# Fitting an antibody to a charged helical surface

Charged side chains are comfortable in water, and a binder that covers them must replace the hydrogen bonds they give up. That was the problem on this target, a LuxR C-terminal-related transcriptional regulator from Sutterellaceae, where arginines and acidic residues lay among small nonpolar patches. The structures and binding changes described here were a computational model's predictions, not observations.

Target sequence: MNLYSQLTEHQKKVVSLVAKGLTCSIIGERLGKSRRTIERHRGNVLRILRVDTPEELNNILAQISNGS

Starting antibody Fv: VH: EVQLQQSGTVLARPGTSVKMSCKASGYTLTDYSMHWVKQRPGQGLEWIGSINAYRGTINYKQKFKGKAKLTAVTSASTAYMEVNSLTNEDSAVYYCTRLFLQMGEDYWGQGTLVTVSA VL: DIQMTQTTSSLSASLGDRVTIGCRASQDISDYLNWYQQKPDGAVRLLIYYNDNLKSGVPSRFSGSGSGTHFSLTISNLEQEDIGTYFCHQSLSSRMTFGSGTKLEIK

Computed backbone of the complex, before any changes:
């Protein structure tokens, strides 16, 4: 089981929006949460996934889309 | 507490290689990428590359591809960098650093001084 | 690779001054811009991450602003301990890059 499958549906939503290049401010506006809250959620998810940058995250998400 | 302990000063001749180490304590090496940074005397910081030991991903700045080699031995909690074909331009302090910028976290090794002279 | 440009290589200012250091990226990096300080003894530390987030323990007189390709670090009420070199750094790409640095001296 890969690390992505361990994410909650909320965490997957945050990851998909980060991968689209949205700032945490914009993500917060969409999800009704503060920018700081989204920053914490993003940090937690990226730590779980062991990725450091938006480029690396996009690569991982592309692999999941192709391999499902 | 997180600590990065780097290997000691190296005096090297041109054309040789040096392999330096960065021993990590206070965390599991596979949980975070390790980055390497070069600084020549009187010059700025230059990013060399990074290694993600969990995913097996290694990234290099273009000029360091083939020049630097990053490895990690997770059982020893140690990351390594080897710099080959040394010239005077390789005389520098080399830092290892653990960066997790999403949470504003940075940890720096004390640096390894490499001096290349004939 | 994304180039990070700091056109001012050094500047001098007086205690209590407000100092602004600029940084330009060669392409849009959104908010993935970080600022580091290197003290004269060589110690390096993160000050600001992701454009305007102050790292814990860094004095509030440091602030960051900008977006896209133009970024600034501002130091208000300059103090003696602020002597050092300041580097911008992009982390959008996995091949990260630093700016060339701006040396700050106090006259």
């Amino acid at each position: 089981m890969n690390l992505y499958s361990q994410l909650t549906e909320h965490q997957k939503k945050v990851v998909s929006l980060v991968a689209k290049g949205l700032t945490c401010s914009i993500i917060g506006e969409r999800l009704g949460k503060s920018r700081r809250t989204i920053e914490r959620h993003r940090g937690n998810v990226l730590r779980i996934l062991r990725v450091d940058t938006p480029e690396e995250l996009n690569n991982i998400l592309a692999q999941i889309s192709n391999g499902s | 507490e997180v600590q990065l302990q780097q290997s000691g000063t190296v005096l090297a001749r041109p054309g040789t290689s040096v392999k330096m180490s960065c021993k990590a304590s206070g965390y599991t090496l596979t949980d975070y990428s390790m980055h390497w940074v070069k600084q020549r005397p009187g010059q700025g910081l230059e990013w060399i590359g990074s290694i993600n030991a969990y995913r097996g991903t290694i990234n290099y700045k273009q000029k360091f591809k083939g020049k630097a080699k990053l490895t990690a031995v997770t059982s020893a909690s140690t990351a390594y960098m080897e710099v080959n074909s040394l010239t005077n331009e390789d005389s520098a302090v080399y830092y290892c650093t653990r960066l997790f910028l999403q949470m504003g976290e940075d940890y720096w090794g004390q640096g390894t001084l490499v001096t290349v002279s004939a | 690779d994304i180039q990070m440009t700091q056109t001012t290589s050094s500047l001098s200012a007086s205690l209590g001054d407000r100092v602004t250091i600029g940084c330009r990226a060669s392409q849009d990096i959104s908010d993935y811009l970080n600022w580091y300080q290197q003290k004269p003894d060589g110690a390096v530390r993160l000050l600001i991450y992701y454009n305007d987030n102050l790292k814990s323990g860094v004095p509030s007189r440091f602030s960051g602003s900008g977006s896209g390709t133009h970024f600034s670090l501002t130091i208000s009420n300059l103090e003696q301990e602020d002597i050092g070199t300041y580097f911008c750094h992009q982390s959008l790409s996995s091949r990260m890059t630093f700016g060339s640095g701006t040396k700050l001296e106090i006259k």

H: and L: mark the antibody's heavy and light chains, each numbered sequentially, and residues without a prefix belong to the target. Each variant was made from the best design so far, called the parent sequence.

At the start, H:D31, H:E105 and L:D52 formed salt bridges with R50, R47 and R35, respectively. CDR-H3 lay against G43 and L46, CDR-H2 met the stretch around R50, and CDR-L3 reached T53, P54 and E55.

## The helix around L46 and R47

For binding to the target, H:Y32→E/H:Q102→V was predicted to be neutral. In CDR-H1, H:Y32 had rested against R47 and hydrogen-bonded to it, and glutamate substituted a salt bridge. In CDR-H3, H:Q102 had touched L46 and D52 and bonded to the D52 backbone, whereas valine made only nonpolar contact with G43 and L46. Each swap traded one useful interaction for another, which may explain the tie. The parent sequence stayed.

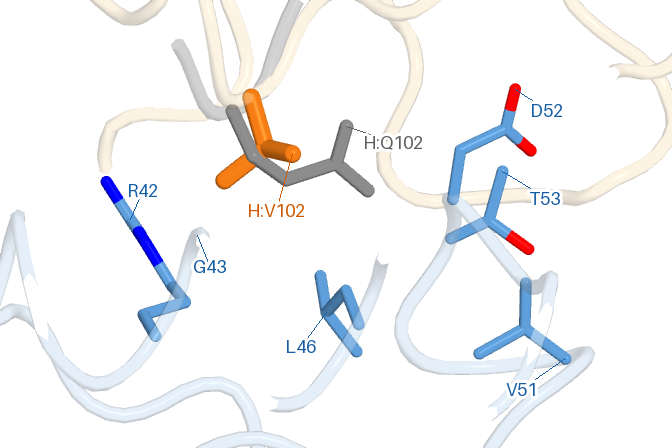
H:Q102→V near G43, L46 and D52, with the old side chain gray, the new one orange and target residues blue. Throughout, dashed lines are the polar contacts of just the one model drawn; the discussion ignores those that don't recur across predictions.

## The acidic patch and the loop around R50

Given H:Y54→H/L:S94→M, the variant was expected to roughly equal the parent sequence in binding. Histidine preserved the ring contacts of H:Y54, in CDR-H2, with target residues L3 and R50. In CDR-L3, methionine gave up the hydrogen bonds from the L:S94 hydroxyl to T53 and E55, but kept the backbone bond to E55 and lay along E55 and E56. Even glutamates offer methylene groups to a nonpolar neighbor, and that contact may have offset the loss. Neither swap was kept.

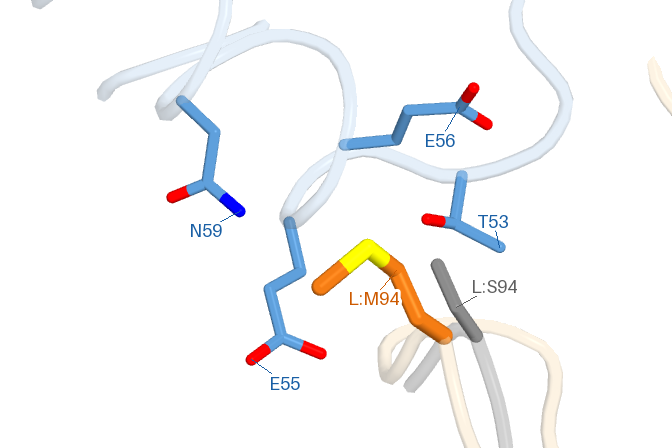
L:S94→M beside T53, E55 and E56.

The H:S33→N/L:S94→I variant was predicted to leave the antibody better able to bind. H:S33, in CDR-H1, had hydrogen-bonded to D52. The longer asparagine, whose amide can donate to separate acceptors, bonded to both D52 and E56, although H:N52 lost its own bond to E56. L:I94 made the same contacts as the methionine before it. That resemblance pointed toward asparagine as the useful change, but neither swap was tested alone. Both entered the parent sequence.

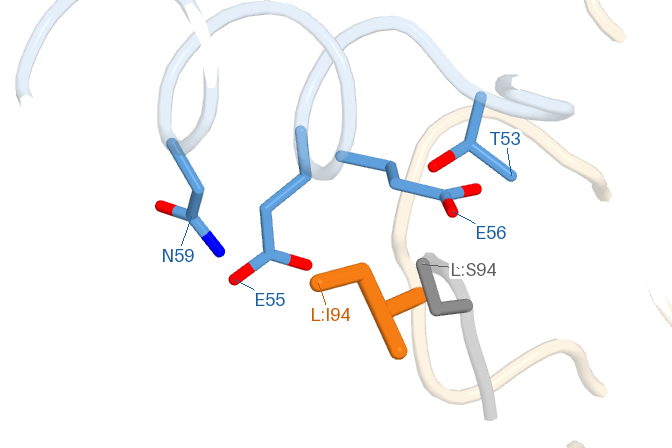
L:S94→I beside T53, E55 and E56.

With H:R55→Y/H:L99→S in place, the antibody appeared in the model to outbind the parent sequence. In CDR-H2, H:R55 had bonded to the backbone of L49 and R50, paired with E56 and touched I60. Tyrosine surrendered the salt bridge, kept a bond to the L49 backbone and leaned on R50. A neutral ring plausibly suited the neighborhood of R50 better than another positive charge. H:99, in CDR-H3, only grazed D52 as either residue, so its contribution was unclear. Both swaps were carried forward.

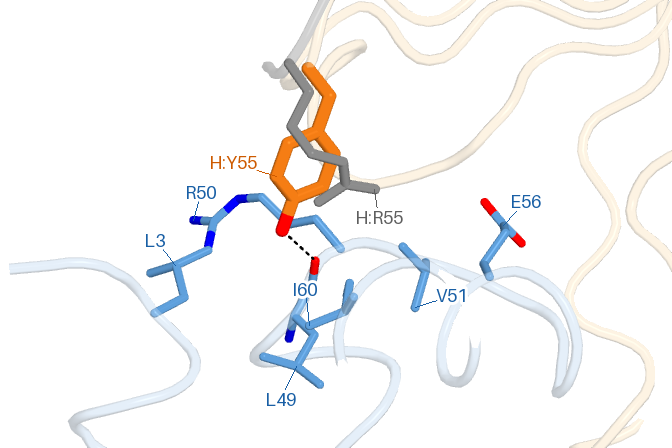
H:R55→Y among L49, R50, E56 and I60.

## CDR-L1 beside T23 and R42

L:S30→N/L:Y32→F was computed to be detrimental to binding. In this parent sequence, L:S30 bonded to the G21 backbone, while L:Y32 bonded to R42 and touched P54. Asparagine merely rested on T23. Phenylalanine, lacking the hydroxyl, lay against R42 without the bond or the P54 contact. Across the interface, H:N33 also let go of D52. The lost polar contacts probably outweighed those gained elsewhere, and the variant was dropped.

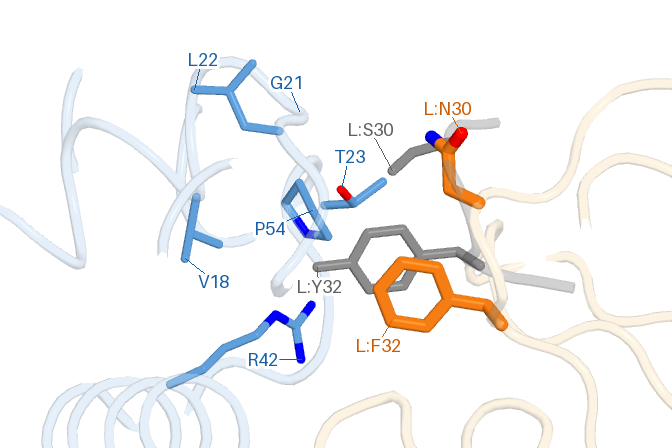
L:S30→N/L:Y32→F near G21, T23, R42 and P54.

## The second CDR loops and CDR-L3

Given H:N52→V/L:R95→H, predicted binding fell far short of the parent sequence. H:N52, in CDR-H2, had hydrogen-bonded to the R50 backbone. Valine's side chain cannot do that, and it only skimmed R50, V51 and E56. L:R95, in CDR-L3, had been marginally near E55, and histidine found no lasting contact. Leaving the R50 backbone without this partner was a likely cost, though removing a positive charge near E55 could also have mattered. The variant was discarded.

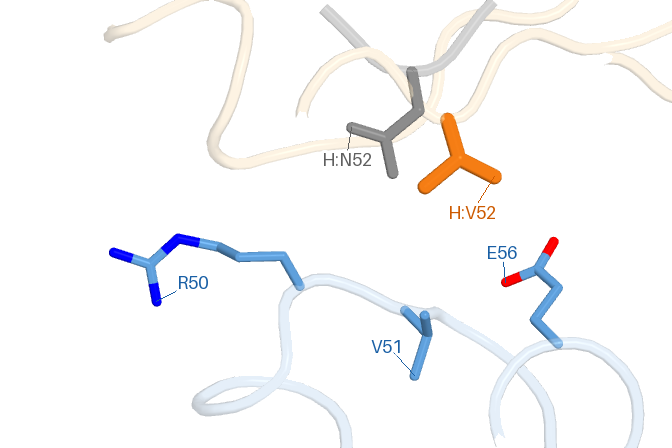
H:N52→V facing R50, V51 and E56.

The H:Y55→Q/L:Y50→T variant was expected to be far less able to bind. H:Y55 had engaged L49 and R50, while L:Y50, in CDR-L2, had bonded to the C24 backbone and lain against C24 and R42. Both replacements could still form hydrogen bonds, but neither offered a ring's broad face or tyrosine's reach. The model found no reliable placement for this antibody, so its contacts could not be interpreted. The parent sequence stood.

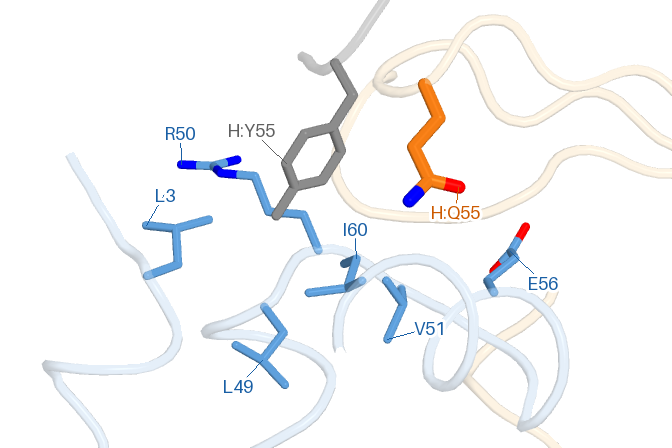
H:Y55→Q with L49, R50 and I60.

With L:Y50→L/L:L92→I, the modelled antibody greatly underperformed the parent sequence. Leucine at L:50 lost the contacts with C24 and R42 and only brushed R35 and E39. In CDR-L3, L:L92 had rested on P54 and shared a backbone hydrogen bond with E55, and isoleucine kept neither. Although the two are isomers, isoleucine branches closer to the backbone, which may have disturbed the loop's fit. H:F100, in CDR-H3, also came away from G43, L46 and R47. Both swaps were rejected.

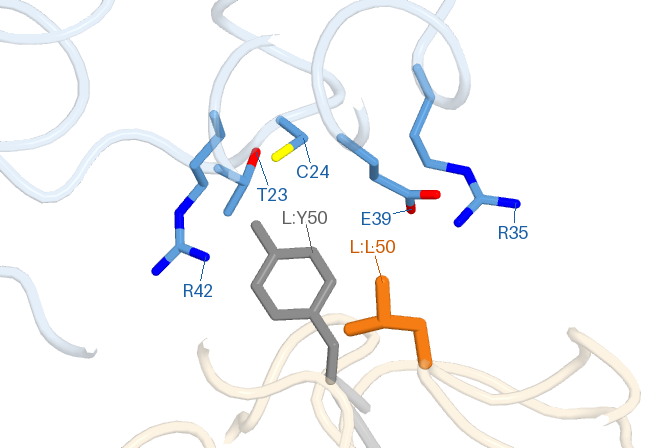
L:Y50→L near C24, R35, E39 and R42.

For target binding, H:N52→M/H:Y55→T was predicted to be severely detrimental. These CDR-H2 residues had bonded to the backbone of R50 and L49, respectively. Methionine has no side-chain hydrogen-bond donor, and threonine's hydroxyl sits much nearer the main chain than tyrosine's. The loop may therefore have lost its hold, but the modelled complex was too uncertain to show this. The parent sequence was retained.

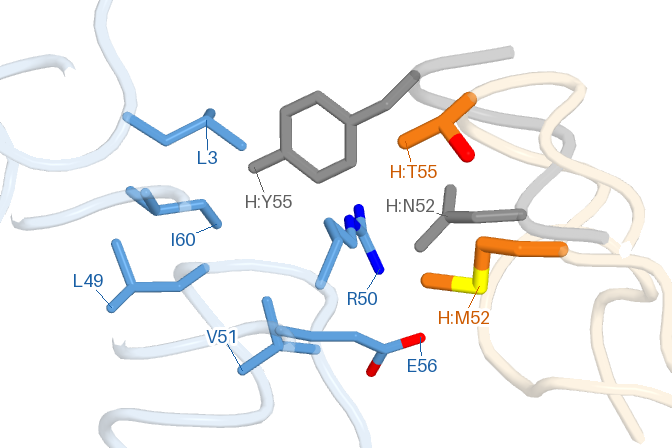
H:N52→M/H:Y55→T with L49, R50, V51 and E56.

Given H:Y55→E/L:D52→Q, the variant was expected to bind far more weakly than the parent sequence. Glutamate put a negative charge where tyrosine had bonded to the L49 backbone, and a carboxylate cannot donate to a carbonyl. In CDR-L2, glutamine removed the charge that had paired L:D52 with R35. Again no trustworthy binding arrangement emerged, so either explanation remained an inference. Neither swap was adopted.

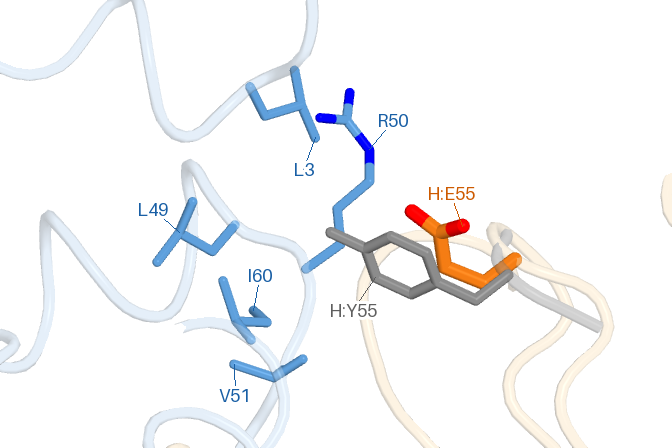
H:Y55→E near L49, R50 and I60, with the variant laid onto the earlier design's pose.

The L:D52→N/L:I94→V variant was computed to leave the antibody much less able to bind. Asparagine kept aspartate's shape without its charge, and the R35 salt bridge vanished with no steady contact in its place. The smaller valine touched T53 instead of holding E55 and E56. The antibody shifted on the target, and H:F100 left G43 and L46. These modest chemical changes seemed to have loosened contacts that positioned both chains, and they were not kept.

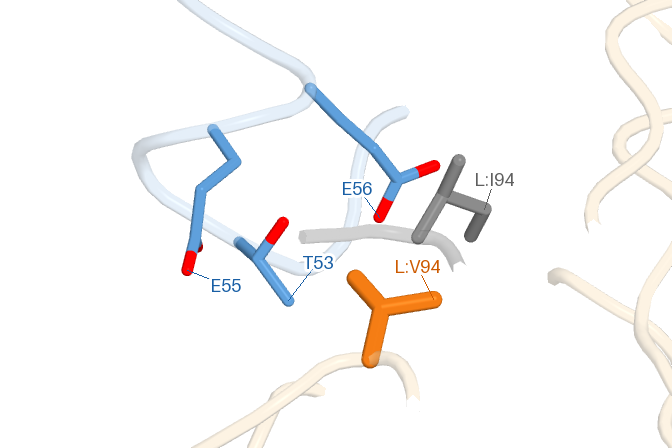
L:I94→V beside T53, E55 and E56.

With L:L92→I/L:S93→F, the antibody appeared in the prediction to bind far worse than the parent sequence. Isoleucine again lost the contacts with P54 and E55. Next door, L:S93 had hydrogen-bonded to E55, which phenylalanine's ring could not do, and the ring found no stable partner. H:F100 slipped off G43 and L46 as well. Extra hydrophobic bulk apparently could not replace a well-seated CDR-L3, and the variant was set aside.

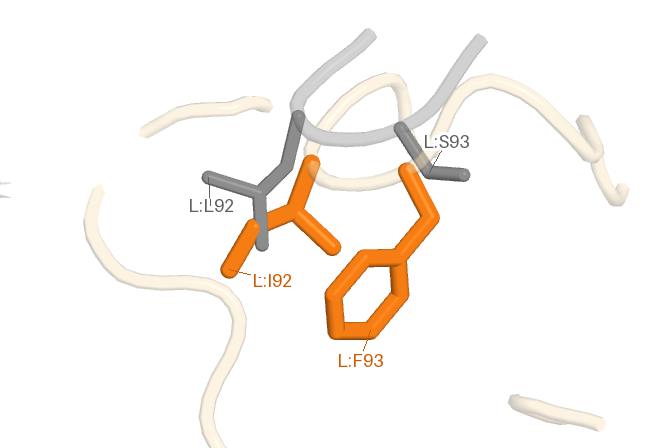
L:L92→I/L:S93→F, with the old binder laid onto the new pose and no target residue close enough to draw.

L:N53→Y/L:L92→N was predicted to be strongly detrimental to binding. L:N53, in CDR-L2, had only skirted R35, R36 and E39, and tyrosine gained contact with R36. Asparagine at L:92, however, lost P54 and E55, and H:F100 once more left G43 and L46. Both polar and nonpolar replacements had now lost the same contacts, suggesting that leucine's particular shape mattered, although it was never changed alone. The parent sequence remained.

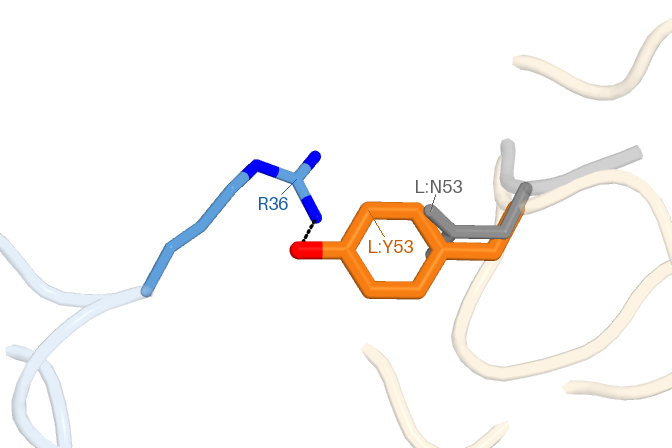
L:N53→Y beside R36, with the old binder laid onto the new pose.

## The surface between R42 and P54

Given H:S99→L/H:Q102→W, the variant was expected to surpass the parent sequence in binding. H:99 returned to its original leucine and still only grazed D52. H:Q102 had touched R42 and L46, with hydrogen bonds to R42 and the D52 backbone. Tryptophan spread across R42, L46, D52, T53 and P54 and bonded to the V51 backbone. Its large indole, which carries a hydrogen-bond donor, plausibly filled this surface as neither glutamine nor valine had. The contacts favored that explanation, though the swaps were not separated. Both joined the parent sequence.

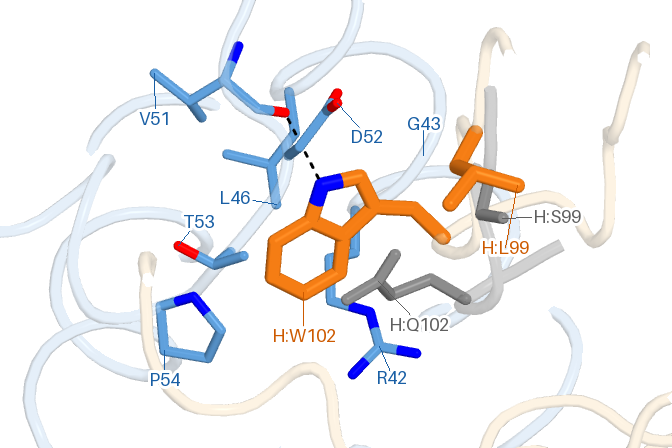
H:S99→L/H:Q102→W with R42, L46, V51, D52, T53 and P54.

The H:N33→P/H:W102→M variant was predicted to be less able to bind. Proline still touched D52 but could not reproduce asparagine's hydrogen bonds to D52 and E56. Methionine retained R42, L46 and P54 while losing D52, T53 and the bond to V51. Both swaps kept some contact but removed donors, which probably left target oxygens less well satisfied. The variant was dropped.

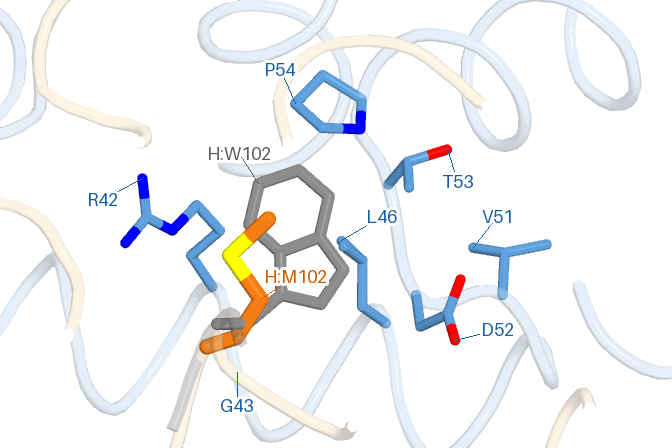
H:W102→M among R42, L46, V51, D52 and P54.

## What the target wants from a binder

The best design carried H:S33→N/H:R55→Y/H:Q102→W/L:S94→I. Its interface was modelled with confidence, and its predicted binding was far better than that of the starting antibody.

Final Fv: VH: EVQLQQSGTVLARPGTSVKMSCKASGYTLTDYNMHWVKQRPGQGLEWIGSINAYYGTINYKQKFKGKAKLTAVTSASTAYMEVNSLTNEDSAVYYCTRLFLWMGEDYWGQGTLVTVSA VL: DIQMTQTTSSLSASLGDRVTIGCRASQDISDYLNWYQQKPDGAVRLLIYYNDNLKSGVPSRFSGSGSGTHFSLTISNLEQEDIGTYFCHQSLSIRMTFGSGTKLEIK

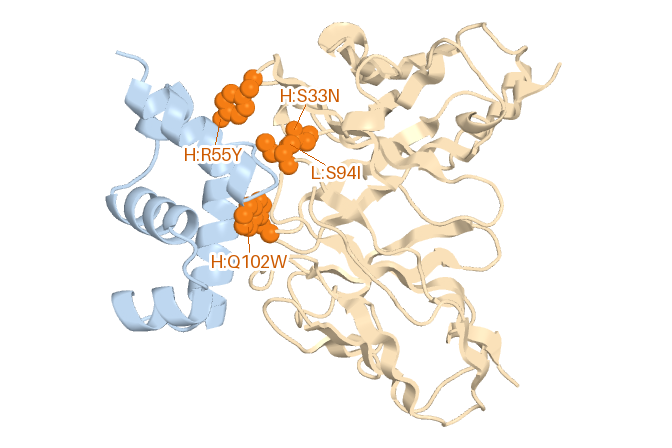
The whole final complex, with the target pale blue, the binder pale orange and side chains that differ from the start as orange spheres.

Because swaps came in pairs, preferences at single positions remained inferences. At the center, the predictions favored a large aromatic with a donor at H:102, covering R42, L46 and P54 while bonding to V51, with H:F100 alongside on L46 and R47. They favored amides at H:33, for D52 and E56, and at H:52, for the R50 backbone. At H:55 they preferred tyrosine, whose ring and hydroxyl together suited L49 and R50.

On the light chain, they favored tyrosines at L:32 and L:50 near P54 and R42, a negative charge at L:52 for R35, leucine at L:92 on P54, and isoleucine at L:94 along E55 and E56. The salt bridges from H:D31 and H:E105 persisted in the final design but were never tested.

The predictions argued against stripping donors from beside the target's backbone oxygens and acids, replacing contacting tyrosines with smaller side chains, and neutralizing the partner of R35. They also warned against treating similar residues as interchangeable in CDR-L3, where small changes accompanied lost contacts as far away as the heavy chain.